# A nanobody against the PH domain of human phospholipase C gamma-1

Target sequence: RSLEVGTVMTLFYSKKSQRPERKTFQVKLETRQITWSRGADKIEGAIDIREIKEIRPGKTSRDFDRYQEDPAFRPDQSHCFVILYGMEFRLKTLSLQATSEDEVNMWIKGLTWLME

Starting nanobody: EVQLVESGGGLVQPGGSLTLSCAASGSILSNYSTAWYRQAPGKKRELVAGILSPTSTLYMDSVKGRFTISRDNAKNSVYLQMNSLRAEDTAVYYCAAPNIEGLRVVRYWGQGTLVTVSS

Structure prediction before any mutation:
Amino acid sequence: RSLEVGTVMTLFYSKKSQRPERKTFQVKLETRQITWSRGADKIEGAIDIREIKEIRPGKTSRDFDRYQEDPAFRPDQSHCFVILYGMEFRLKTLSLQATSEDEVNMWIKGLTWLME
Amino acid sequence: EVQLVESGGGLVQPGGSLTLSCAASGSILSNYSTAWYRQAPGKKRELVAGILSPTSTLYMDSVKGRFTISRDNAKNSVYLQMNSLRAEDTAVYYCAAPNIEGLRVVRYWGQGTLVTVSS
């Protein structure tokens, strides 16, 4: 689906105490941001696309590694990707599980355009 | 991997129209999310428009309503129809096609085609 309309994906948090949760992720072209929310209402977080340093297809992050022994949170590598963003001295990760390889491809390719 | 060749650039008067083509070889372009960029002298390259999927297109505000991106799968090509051209549209136009190859994101670029809008 379109990046602007939104895609429901599972967020694997950086903090050990937060279990993965489903969120709606959208691209906001006007502000060049990725935003996410629970449902259609309140935006819970955002990152500036211009701060993205790298996009990794697959499950290559500590956020995913934390759940490698948990059958409930072992998604297929083809359904996952990781966004690295932030300042050079402290990069952060946004680790995402989509419902299909097509959704992953759409997000990676679209973000790659917008990162220029 | 894919090779991209742009064509259709040229000199056109303000208010005129021009159609750019991006032809692909070496791979089927419909498997890619193809976009057009442009670079004016002394400026950074900027996104203009893109086809993300068969049902999803993207236009930057500076070209909305004037430019239309489309795909012809039979010709393995993507087009940029440019109407109501202005002097500020003068630039080298590039097509690009990002792809996921293994665990890496790669991006293929054409050589560019020059569009000059001048009286």

The starting binder covered a target helix running through N105, K109 and W113. Binder S33, A35, Y37, L47, L52, L58 and P98 surrounded target W113, while CDR3 reached target P57 and E116. Numbering is sequential along each chain, without an antibody scheme, and every swap is in the binder. All structures and outcomes here were computed, so they are plausible predictions that no measurement has confirmed.

## Variant 1

The swaps were I51->L, L103->D, R104->F and R107->Y. Binder R107 lay against target T112 and formed a salt bridge with E116; the others made only glancing contact. Predicted affinity was lower, and the starting design remained the incumbent. The binder adopted a different pose, with Y107 on target R56, so no single swap could be blamed.

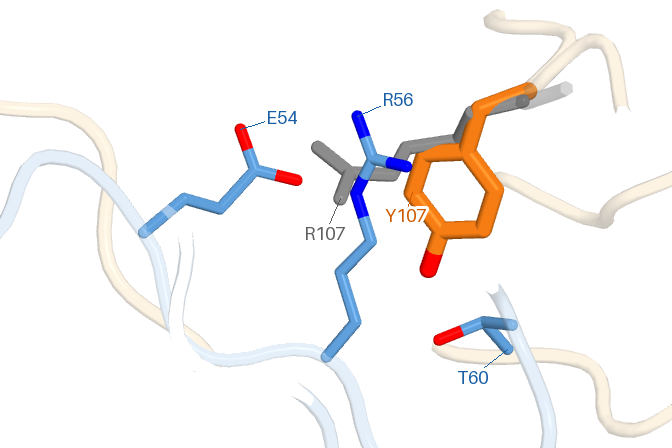
R107->Y near target E54, R56 and T60, binders superposed, with the old side chain gray, the new orange and target residues blue. In every panel, a dashed line is a polar contact in that particular model; a bond that most other predictions lack is treated as absent in the text.

## Variant 2

G50->F and R104->F replaced residues that grazed target W113 and P57, respectively. The modelled interaction became much weaker, and no reliable pose emerged. A ring in place of glycine may have crowded target W113, though that swap was not tested alone.

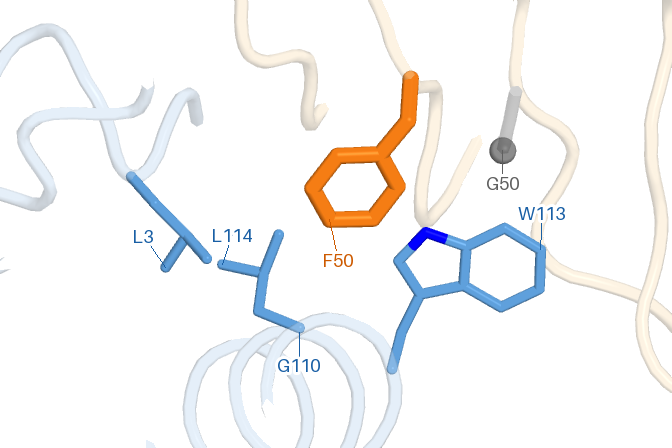
G50->F with target L3, G110, W113 and L114.

## Variant 3

This variant combined S33->V, N99->Q and R104->M. Binder S33 touched target K109 and made a backbone hydrogen bond to W113; the other two were peripheral. Predicted affinity fell sharply. Without a dependable pose, the contacts offered no explanation.

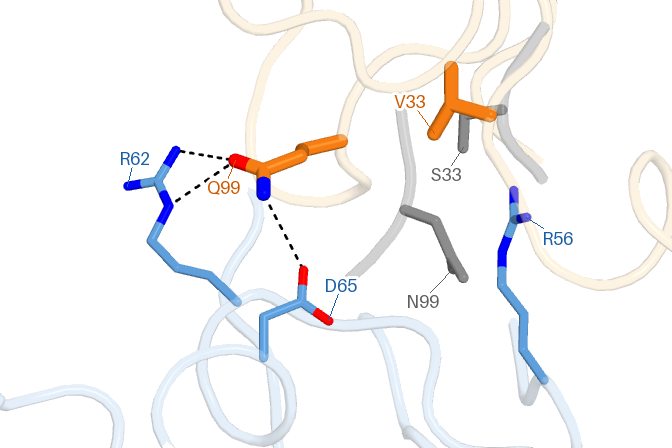
S33->V and N99->Q with target R56, R62 and D65, binders superposed.

## Variant 4

A35->W enlarged a residue resting on target W113, and N99->Y changed one that skimmed target K109. The result was a far weaker modelled interaction. The binder could not be placed with confidence, possibly because its new tryptophan took space that target W113 needed.

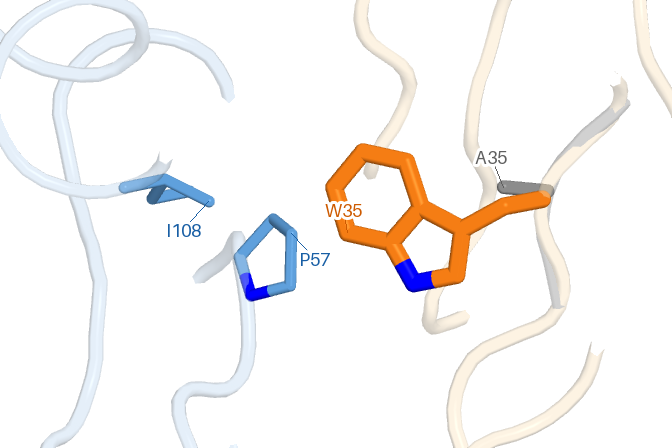
A35->W with target P57 and I108, binders superposed.

## Variant 5

T34->P and S56->Y altered residues that only brushed target W113 and S2, respectively. Predicted affinity was much higher, and this variant became the incumbent. Binder Y56 lay against target S2 and L3 and hydrogen-bonded to E4, while binder P34 stayed marginal. Binder L52 also gained target K109, and binder L103 gained target Q77. The tyrosine probably helped by extending the interface over the target's N-terminal loop, though the proline may also have stiffened CDR1.

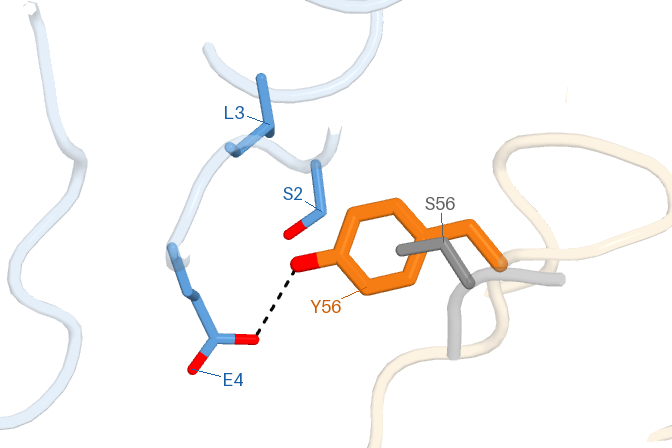
S56->Y with target S2, L3 and E4.

## Variant 6

S33->E, Y56->S and R107->H came together. The old residues engaged, in turn, target K109 and W113, the N-terminal loop, and T112 and E116. The modelled interaction weakened greatly. Binder E33 formed a salt bridge with target K109, binder H107 hydrogen-bonded to target E116, and binder S56 reached only target R1. Losing the tyrosine's contacts, along with those of binder L52 to target M106 and K109, plausibly outweighed the new polar pairings.

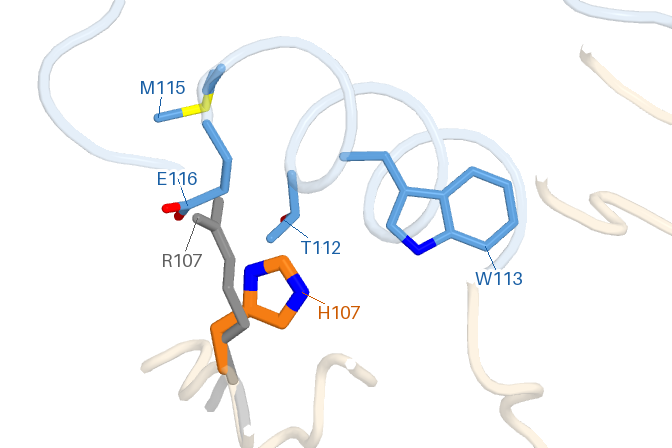
R107->H with target T112, W113, M115 and E116.

## Variant 7

L52->Y, L58->Y and P98->E changed nonpolar residues that all bordered target W113. Predicted affinity dropped far below the incumbent's. The binder moved to another pose, with Y52 and E98 engaging target R56 and binder Y58 on target P57. Added bulk and charge probably suited the enclosure around the tryptophan poorly.

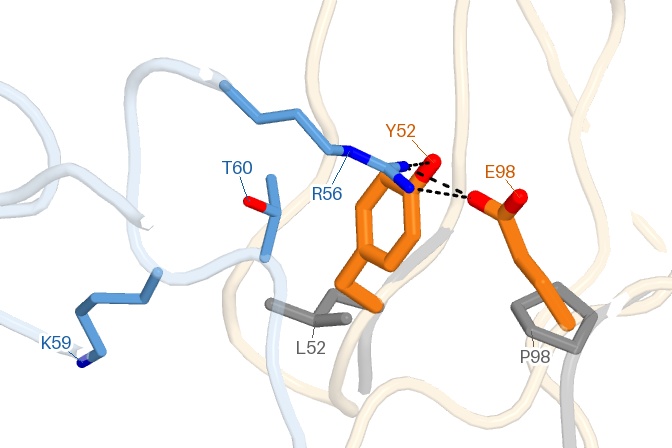
L52->Y and P98->E with target R56, K59 and T60, binders superposed.

## Variant 8

Y56->S was joined by N99->G and V105->I. Binder Y56 covered the target's N-terminal loop, binder N99 grazed target K109, and binder V105 sat on target I55, P57 and I108. The modelled interaction was much weaker. Binder I105 kept the valine's partners, but binder S56 made just a hydrogen bond to the backbone of target R1. The missing ring was a likely cause; glycine may also have loosened CDR3, where binder P98 and I100 lost contacts.

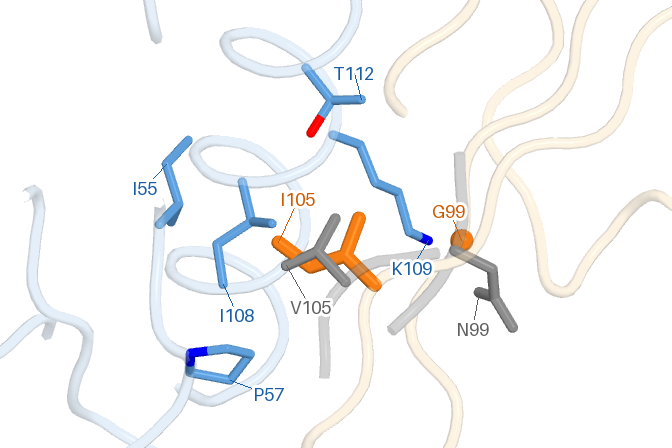
V105->I and N99->G with target I55, P57, I108, K109 and T112.

## Variant 9

Here the swaps were L52->F, L58->V and I100->H. Both leucines touched target W113, and the isoleucine rested on target P57, N105 and I108. A large loss of predicted affinity followed, with no trustworthy pose. As in variant 7, a ring at binder position 52 may have been too bulky, but neither variant isolated it.

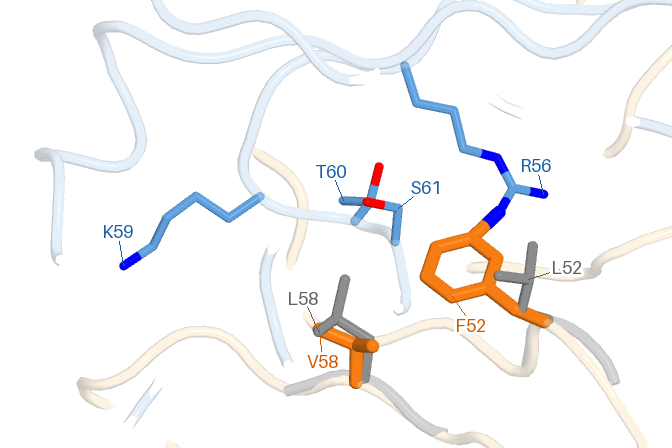
L52->F and L58->V with target R56, K59, T60 and S61, binders superposed.

## Variant 10

Y56->N, L103->Y and V105->K replaced residues on, respectively, the target's N-terminal loop, its Q77, and its I55, P57 and I108 patch. The modelled interaction got far weaker. Binder K105 left that patch for target M115 and a salt bridge with E116. Binder N56 hydrogen-bonded to the backbone of target R1 and S2, and binder Y103 met target R56 and P57. The polar contacts apparently did not repay the lost nonpolar packing.

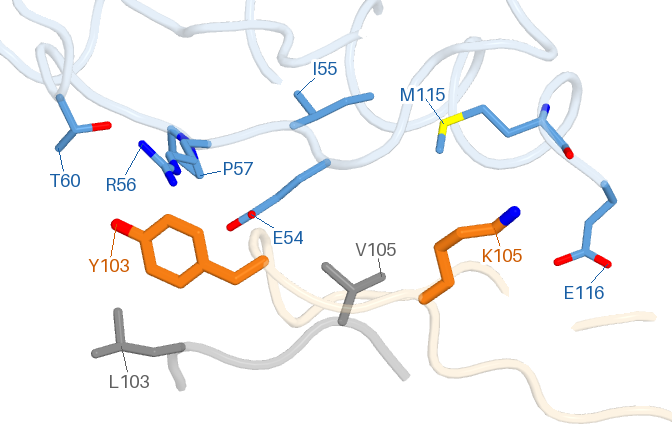
V105->K and L103->Y with target I55, R56, P57, M115 and E116, binders superposed.

## Variant 11

This variant carried L29->I, L52->I, V105->I and R107->T. Binder L29 had no steady partner, while binder L52 spanned target L3, M106, K109, G110 and W113. The valine sat on the target's I108 patch, and the arginine held target T112 and E116. Predicted affinity declined. Binder I52 kept only target M106 and W113, binder T107 scarcely reached the target, and binder L58 lost target W113. Thinner coverage of the helix may have been responsible.

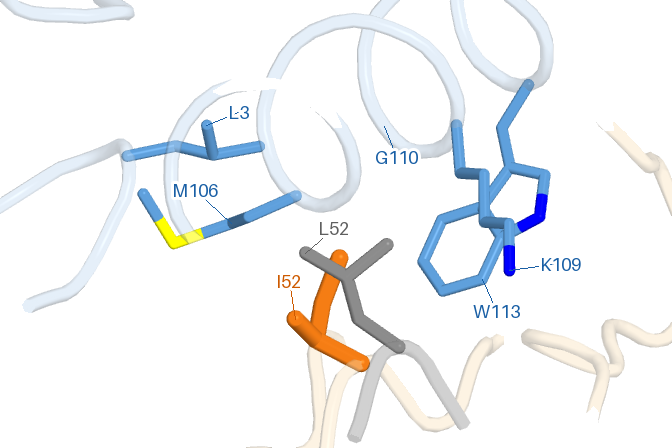
L52->I with target L3, M106, K109, G110 and W113.

## Variant 12

L52->I and V105->I were now paired with P98->L and V106->T. Binder P98 lay on target K109, T112 and W113, and binder V106 had no stable contact. The modelled interaction grew stronger, and all four swaps were carried forward. Binder L98 and I105 kept their predecessors' partners, binder I52 touched target M106 and K109, and binder T106 stayed free. Binder Y56 gained target M106 and traded its hydrogen bond with target E4 for one to the L3 backbone. Leucine at 98 may have filled the space along the helix better, although it was not the only difference from variant 11.

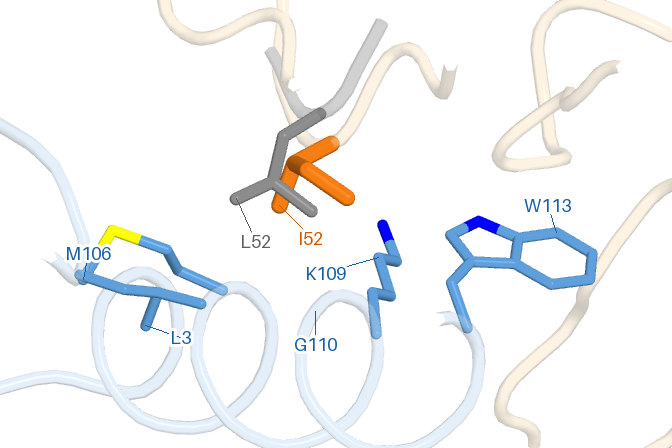
L52->I beside target L3, M106, K109, G110 and W113.

## Variant 13

S53->T, N99->R and E101->A changed residues without lasting target contacts. Predicted affinity was slightly higher, making this the incumbent. Binder T53 now rested on target M106 and binder I52 reached target G110, while binder R99 and A101 stayed unengaged. Threonine's extra methyl group against the methionine could explain the small gain, though the charge changes may have contributed.

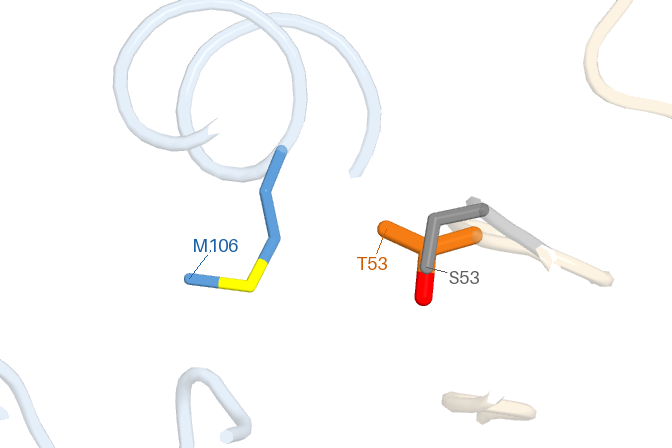
S53->T with target M106.

## Variant 14

T57->S changed a residue with no steady partner, and L103->G removed a side chain lying on target P57. Predicted affinity was essentially unchanged, so the incumbent stayed. Binder G103 only grazed target P57, suggesting that the leucine's contact was worth little.

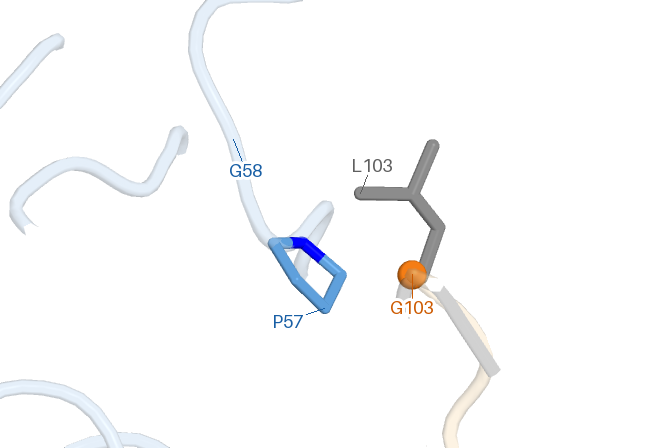
L103->G with target P57 and G58.

## Variant 15

S30->R was tried together with T57->S and L103->G. Of the old residues, only the leucine consistently touched the target, at P57. The modelled interaction held level, and the swaps were not kept. Binder R30 found no partner, and the reduced contact with target P57 again seemed harmless.

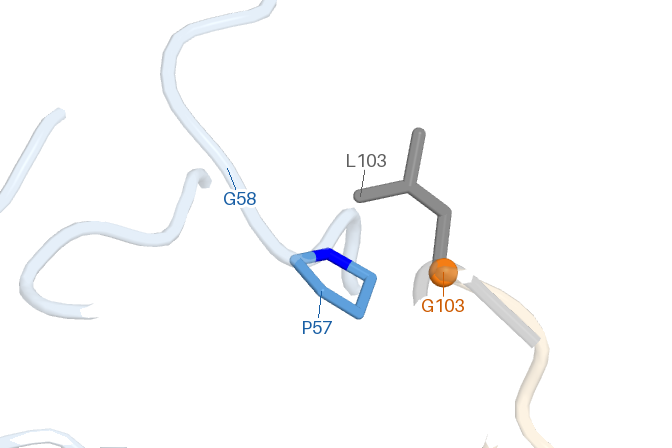
L103->G beside target P57 and G58.

## Variant 16

The swaps were I28->S, T55->D, L103->G and R107->V. The first two sites lacked steady contacts, the leucine touched target P57, and the arginine lay on target T112 and W113 with a salt bridge to E116. Predicted affinity stayed about the same, leaving the incumbent in place. Binder V107 retained only target W113. The salt bridge therefore looked dispensable in this background, perhaps because exposed charges are already well satisfied by water.

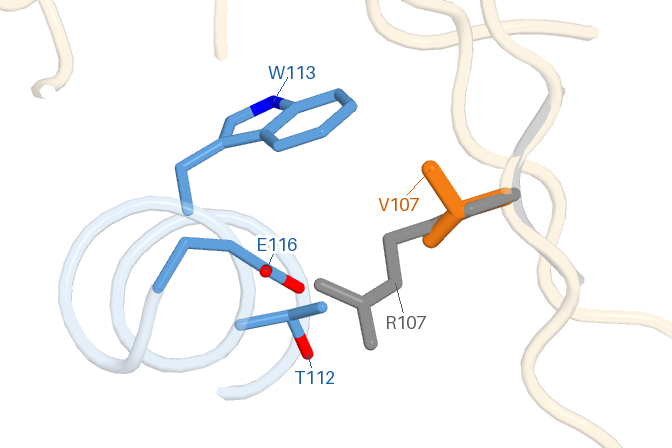
R107->V with target T112, W113 and E116.

## Variant 17

S30->R and R104->K altered two residues with no persistent target contact. The modelled interaction was neither stronger nor weaker, and the incumbent stood. Neither new side chain engaged the target. Binder Y56 shifted from target S2 toward R1, and binder K64 came near that like-charged arginine, apparently at little net cost.

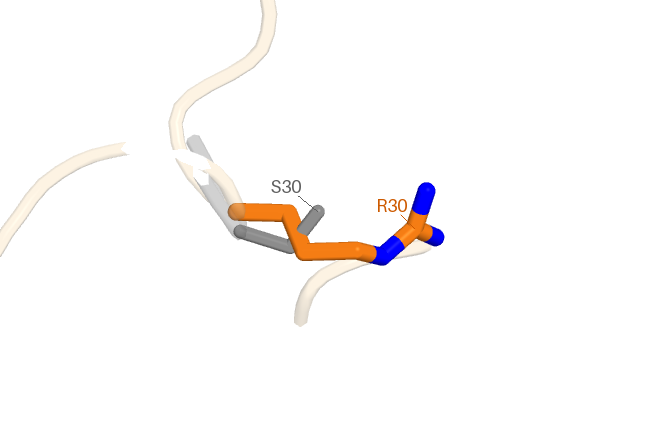
S30->R, with no target residue close enough to draw.

## Variant 18

S33->M, I52->D, A96->F and L98->V all faced the target helix. Binder S33, A96 and L98 contacted target W113, and binder I52 lay on target M106, K109 and G110. Predicted affinity hardly moved, and the incumbent was retained. In a shifted pose, binder D52 formed a salt bridge with target K109, binder M33 covered target K109 and W113, and binder F96 met target E116. These contacts, and new ones from binder Y56 to the helix, may have offset the looser fit of binder V98.

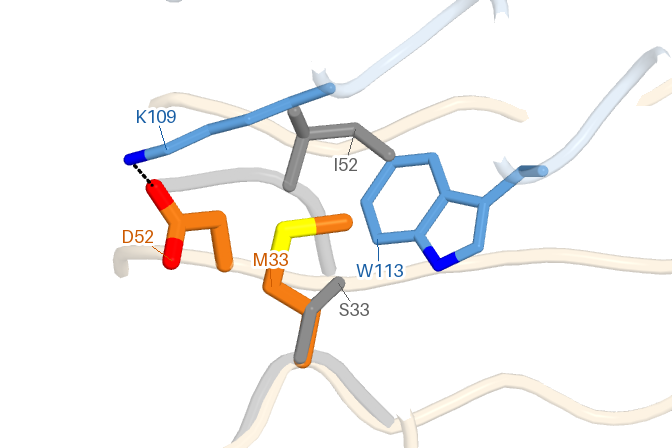
I52->D and S33->M with target K109 and W113, binders superposed.

## The best design and what the target favors

Variant 13 was the best overall, with far higher predicted affinity than the start. It carried T34->P, L52->I, S53->T, S56->Y, P98->L, N99->R, E101->A, V105->I and V106->T.

Final sequence: EVQLVESGGGLVQPGGSLTLSCAASGSILSNYSPAWYRQAPGKKRELVAGIITPTYTLYMDSVKGRFTISRDNAKNSVYLQMNSLRAEDTAVYYCAALRIAGLRITRYWGQGTLVTVSS

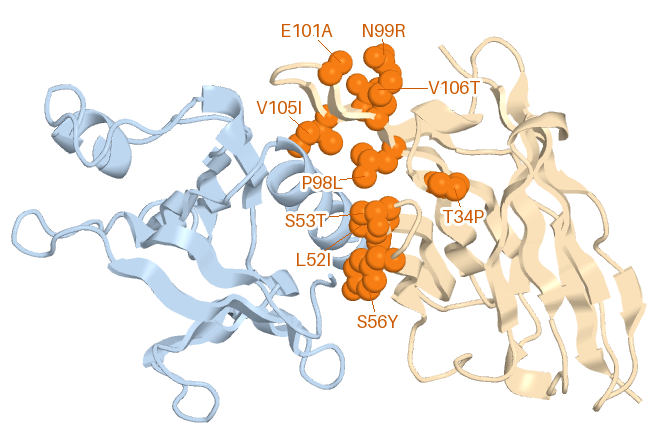
The final complex, with the target pale blue, the binder pale orange and side chains that differ from the start as orange spheres.

The predictions favored a snug, mostly nonpolar enclosure for target W113, built from binder S33, A35, Y37, L47, A96 and L98. Aliphatic side chains covered the flanks: binder I52 on target M106, K109 and G110, binder L58 on target L29 and L114, and binder I100 and I105 around target I108. Tyrosine at binder 56, reaching the target's N-terminal loop, had the most consistent support. It arrived with the largest gain, and every variant that removed it fared much worse, though always alongside other swaps.

Binder R45 and R107 paired with target E116, but positions 107 and 103 tolerated smaller residues, and no variant that introduced a salt bridge improved on its incumbent. The predictions argued against aromatic bulk at binder 35, 50 and 52, and against glutamate at 98 or lysine at 105, each seen only in combination. Overall, they favored leaving room for target W113 and extending nonpolar contact outward from it.